# Shaping a minibinder to a bacterial DUF86 protein

The binder covers a mostly helical surface of its target, a bacterial DUF86 domain-containing protein, where hydrophobic side chains lie among lysines, arginine and acidic residues. The binder is a helical miniprotein of 66 residues. All structures and binding effects described here are computed, not measured.

Target: MQLNERDKSYIYDMLTYSNEIIDIIKDENHASFLSNRVKRLAVERLIEIIGEAANHISEEVINKNDDIPWSKIIGLRNKIVHDYGEILTDRIWLIASKSIPELINLLNSKKFI

Starting binder: SERERFLESFARKVKKLSDEQLKDQYDFAVDAFQFLLSNPFAKPESISDELAVALILLAEIIRRNA

Structure prediction before any mutation:
């Protein structure tokens, strides 16, 4: 599938930052991640950036790839709420450890890049 | 197990959420679950983890409105 350069750039950003999350947490488990505020804050920001990039994807790409849940990906930027303490960290851990790897697999399967 | 400890700890933290926070976290968990459920590459254990989180949040919503 051929994309225009703007859509390519946003998908490249989504993949790049998703892989950065994987690298940040690769030596962590739930308990160690809870105690690492620096990694938590970095992953939170990367999740927000991934959602923002998805929000810029053209309707043409979205409509041709409706098997990708674009609205859920975009929603990631809106669900990071400050000051929920450990509950937010638990949620970020699941997103980073479970959803992000599957997002990478999904985007790669489409061969956008 | 690590999963059991995670879910038990999560359930305790959920009881401390305000009603607004609880609704926001439930909506977020449903979105994460639906993302994984609609993804043909998602592993069953990832789907199960997000479902468990959503159910814990829902149970607390129900308990508060009982």

Each variant is built on, and compared with, the best design so far, called the working design. Swaps are always in the binder.

## The helical face and its charged neighbors

The first variant is V14A + E50S. Val14, in helix 1, grazes target Ile87, while Glu50, in helix 3, forms a salt bridge with target Arg91 and rests against Leu94. Computed binding goes down, and no reliable pose emerges. Serine cannot replace the charge pair, a plausible cause.

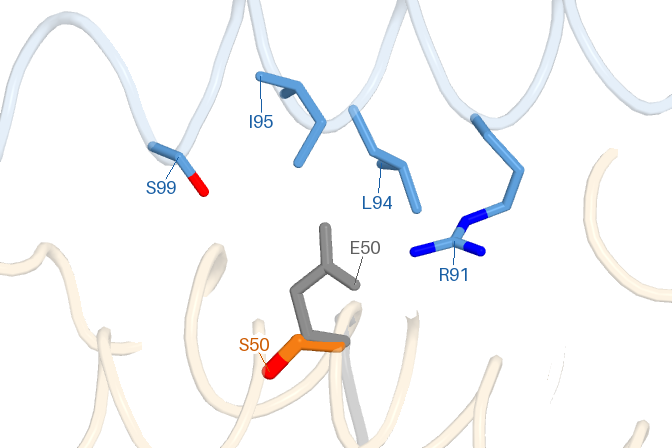
E50S near target Arg91 and Leu94, overlaid on the earlier pose, with the old side chain gray, the new one orange and target residues blue. Throughout, dashed lines are the polar contacts of just the one model drawn; only those that persist from model to model count as bonds in the text.

F28M + E50K changes the same glutamate and a helix 2 ring lying against target Lys79, Arg91 and Ile95. The pair is predicted to be harmful and leaves the pose uncertain. Lysine may repel Arg91, and methionine offers less flat packing surface.

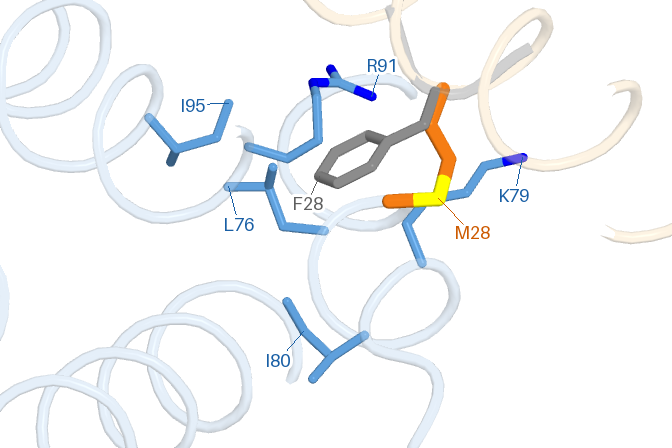
F28M overlaid on the earlier pose, near target Lys79, Arg91 and Ile95.

In F6R + E50Y, the partner swap replaces a helix 1 ring touching target His30, Asp90 and Leu94. Computed binding falls, again without a dependable pose. Arginine may cover Leu94 poorly, while tyrosine brings Arg91 no negative charge.

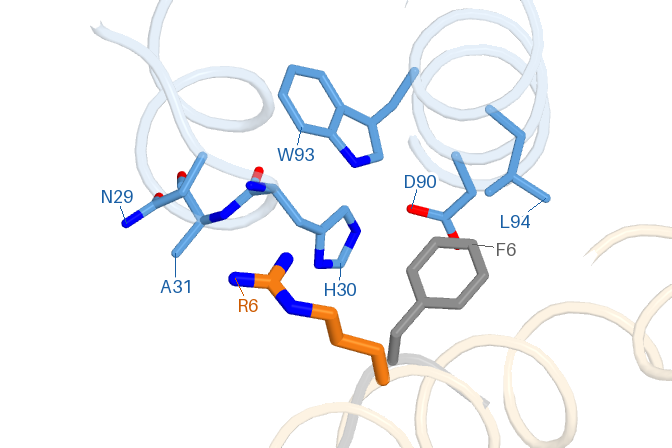
F6R overlaid on the earlier pose, near target His30, Asp90 and Leu94.

Q34N + A42L alters a helix 2 glutamine hydrogen-bonded to target Lys72 and a loop alanine against target Glu102. The prediction is that this is damaging. With the placement unresolved, short reach at 34 and crowding at 42 are only possibilities.

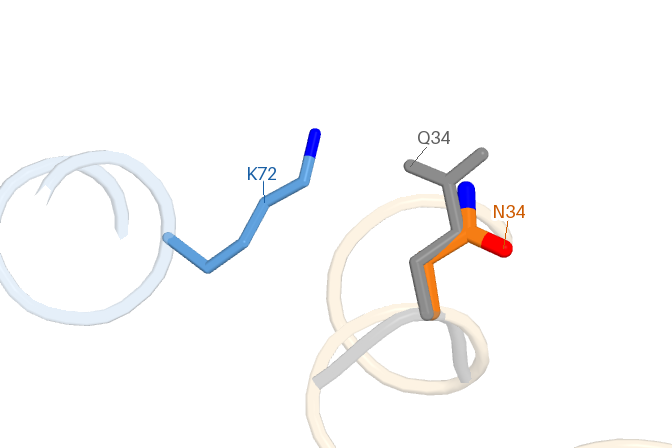
Q34N beside target Lys72.

L17F + E50D enlarges a loop residue resting on target Ile87 and shortens the acid paired with Arg91. Computed binding drops, and no convincing complex forms. Aspartate keeps the charge, so reach may matter too, unless the added ring is responsible.

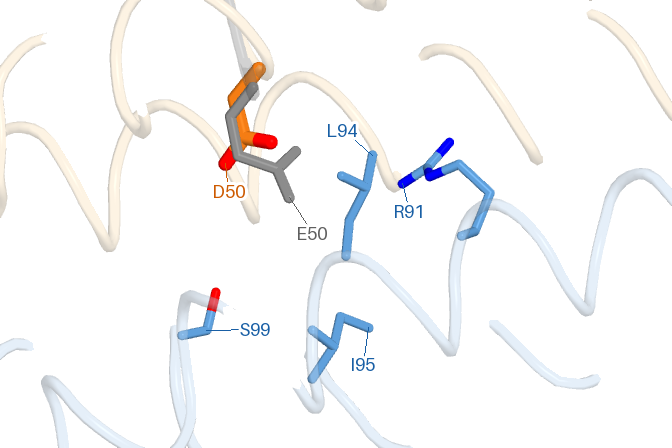
E50D near target Arg91 and Leu94.

## Helix 2 and the following loop

A29L + L36F enlarges two helix 2 residues: Ala29 brushes target Arg91, and Leu36 contacts target Glu102. Together they are predicted to be harmful. No settled pose is found, perhaps because there is little room for added bulk.

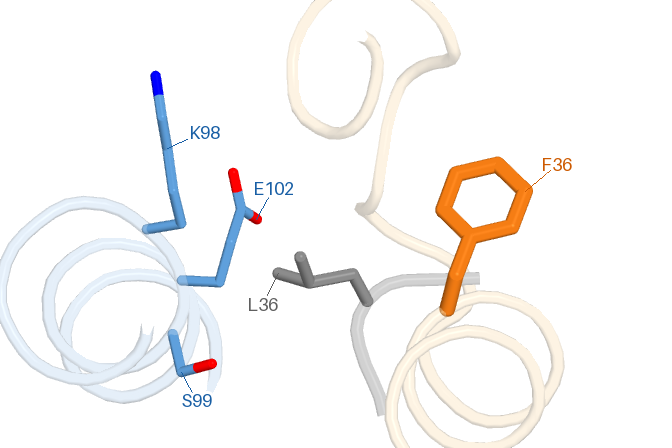
L36F near target Lys98, Ser99 and Glu102.

Next comes D27E + N39V. Asp27, in helix 2, has no lasting target contact; Asn39, in the loop, hydrogen-bonds to the backbone of target Glu102 and touches Leu106. Computed binding goes up sharply, and this becomes the working design. Val39 packs against Glu102 and Leu106, while Glu27 just reaches target Lys79. Binder Ser38 now meets target Pro69, and binder Phe41 loses its contacts. A nonpolar residue at 39 may seat the loop better, though neither swap is tried alone.

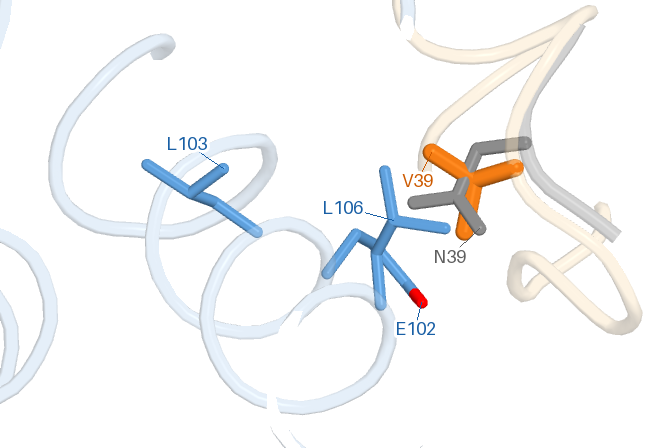
N39V beside target Glu102, Leu103 and Leu106.

F35Q + E50A removes the Arg91 salt bridge and a helix 2 ring nestled among target Pro69, Ile73, Ser99 and Leu103. The pair is predicted to be severely damaging, with no trustworthy pose. Polar glutamine probably suits that largely hydrophobic pocket poorly, compounding the lost charge.

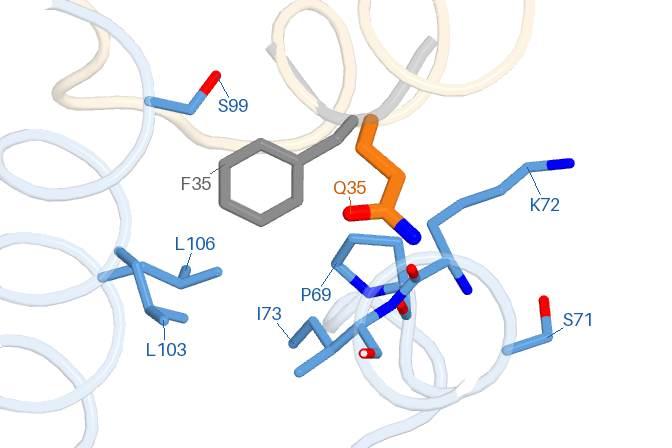
F35Q overlaid on the earlier pose, near target Pro69, Ile73, Ser99 and Leu103.

Q34N + K43R shortens the hydrogen-bond partner of target Lys72 and changes a loop lysine whose backbone bonds to target Glu102. Computed binding goes down. Arg43 keeps that bond and adds a salt bridge to Glu102, but Asn34 scarcely reaches Lys72. Both Q34N variants fare poorly, suggesting that length matters there.

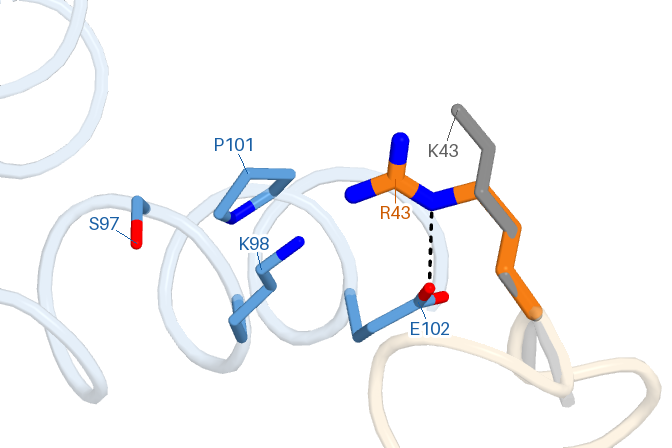
K43R near target Lys98 and Glu102.

## Around target Tyr84, Ile87 and Arg91

K13E + F28W reverses a helix 1 charge paired with target Glu86 and Asp90, and enlarges the ring on target Lys79, Arg91 and Ile95. The combination is predicted to be tolerated, with about the same computed binding, and is not kept. Glu13 loses both salt bridges and sits near the like-charged Glu86. Trp28 packs more widely and hydrogen-bonds to the backbone of target Leu76 and Arg77. A gain and a loss may be cancelling.

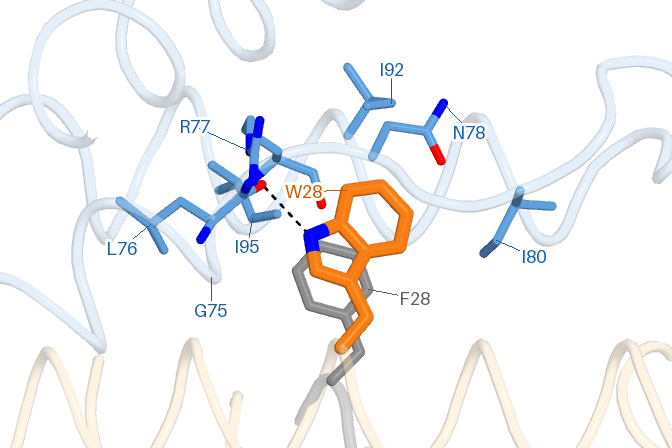
F28W near target Leu76, Arg77, Ile80 and Ile95.

Q25I + Q34E replaces two helix 2 glutamines, hydrogen-bonded to target Asp83 and Lys72 respectively. This is predicted to be advantageous, and both swaps join the working design. Ile25 packs against target Tyr84 and Arg91, while Glu34 forms a salt bridge with Lys72. Binder Phe28 also reaches target Leu88. Either the nonpolar packing or a charge with glutamine's reach could explain the gain.

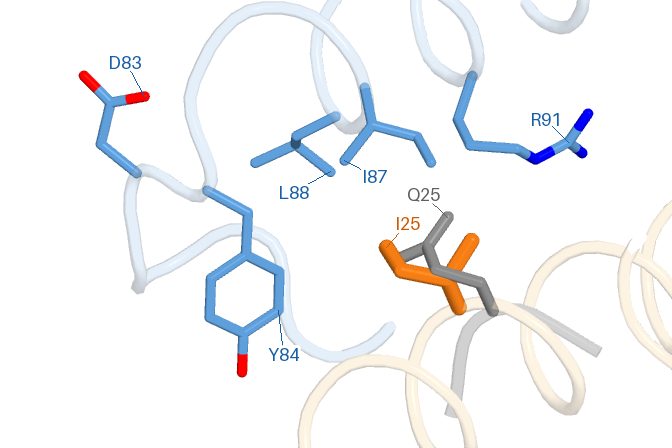
Q25I among target Asp83, Tyr84, Ile87 and Arg91.

L36F + E50N changes the leucine now against target Ser99 and Glu102, along with the partner of Arg91. Computed binding plunges, and the pose becomes unreliable. Each position has now disappointed with different partner swaps, so crowding and lost charge may both contribute.

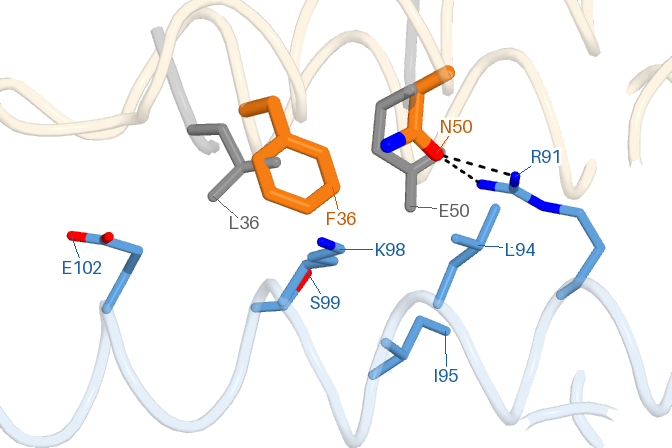
L36F + E50N near target Arg91, Leu94, Ser99 and Glu102.

D24L + L36Q alters that leucine again, plus a helix 2 aspartate that hydrogen-bonds to and lies against target Tyr84. The variant is predicted to be very harmful and has no well-defined pose. Leucine cannot make the Tyr84 bond, and position 36 may need leucine's particular shape and nonpolar character.

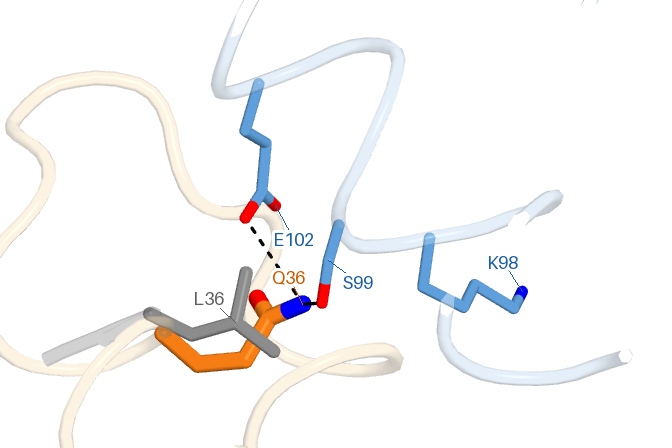
L36Q near target Lys98, Ser99 and Glu102.

V14A + V53N changes two valines, one in helix 1 against target Ile87 and one in helix 3 against target Arg91. The pair is predicted to be helpful and is carried forward. Ala14 only skims Ile87, while Asn53 hydrogen-bonds to Arg91, a likely but unisolated source of the gain. V14A also appeared in the first variant, which casts further suspicion on E50S there.

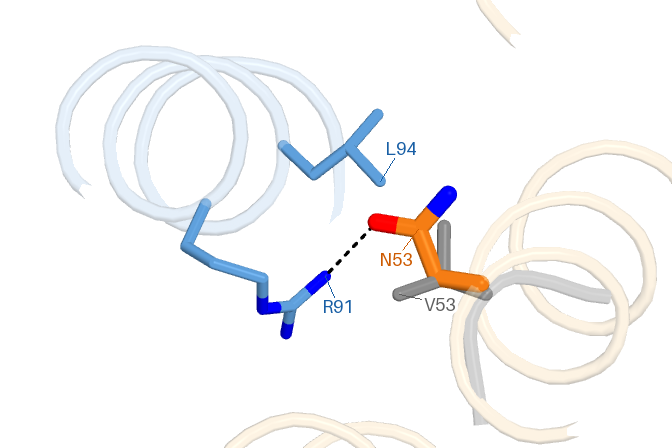
V53N beside target Arg91 and Leu94.

## The edge at target Pro69 and Glu102

A14I + V39E enlarges the alanine near target Ile87 and puts an acid where valine lies against target Glu102. Computed binding falls steeply, leaving no credible pose. Repulsion from Glu102 is a reasonable explanation, although isoleucine may also crowd position 14.

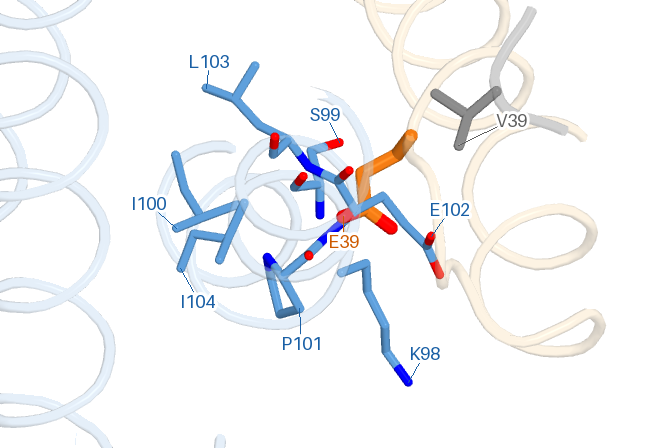
V39E overlaid on the earlier pose, near target Glu102 and Leu103.

S38I + A42S changes a helix 2 serine touching target Pro69 and the loop alanine against target Glu102. The result is predicted to be strongly damaging. Ile38 still meets Pro69, but Ser42 hardly touches Glu102. Farther away, binder Lys13, Asp24 and Ile25 lose packing against target Asp90, Tyr84 and Ile87 respectively. The binder may have shifted, but the local contacts do little to explain so large a loss.

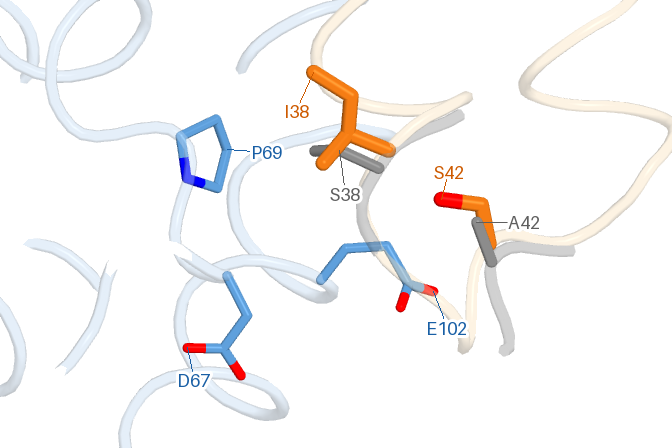
S38I + A42S near target Asp67, Pro69 and Glu102.

## The assembled interface

The best design overall carries V14A + Q25I + D27E + Q34E + N39V + V53N. Its computed binding is far above that of the starting binder, and its interface is confidently modelled.

Final binder: SERERFLESFARKAKKLSDEQLKDIYEFAVDAFEFLLSVPFAKPESISDELANALILLAEIIRRNA

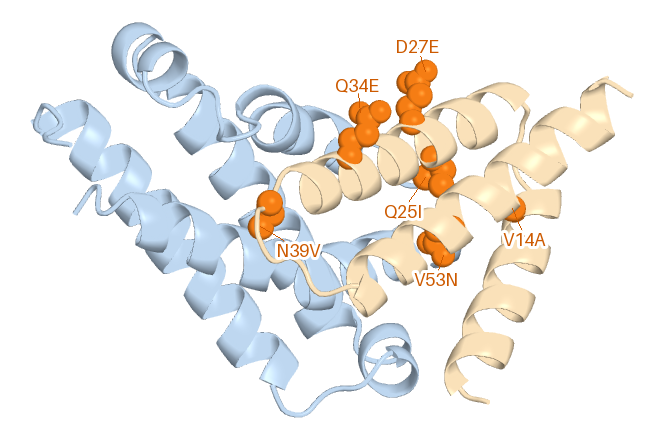
The final complex, with the target pale blue, the binder pale orange and side chains that differ from the start as orange spheres.

## What this target wants

Because swaps came in pairs, preferences at single positions are inferences. The predictions favor a nonpolar framework: binder Phe6 and Phe10 around target Leu94 and Ile87, Ile25 against Tyr84, an aromatic ring at 28 on Ile95, and Phe35 among Pro69, Ile73 and Leu103. Near target Glu102, they favor leucine at 36, valine at 39 and alanine at 42.

Around this framework, they favor polar groups with suitable charge and reach. Binder Glu50 and Asn53 engage target Arg91, Asp31 and Glu34 pair with Lys72, and Glu45 and Asp49 pair with Lys98. Binder Lys13 faces target Asp90, and Asp24 bonds to Tyr84.

The predictions argue against replacing Glu50, since every variant that does so loses computed binding. They also discourage shortening residue 34, making 35 or 36 polar, enlarging 36, changing Ser38 and Ala42 together, and placing an acid at 39 beside the target's Glu102.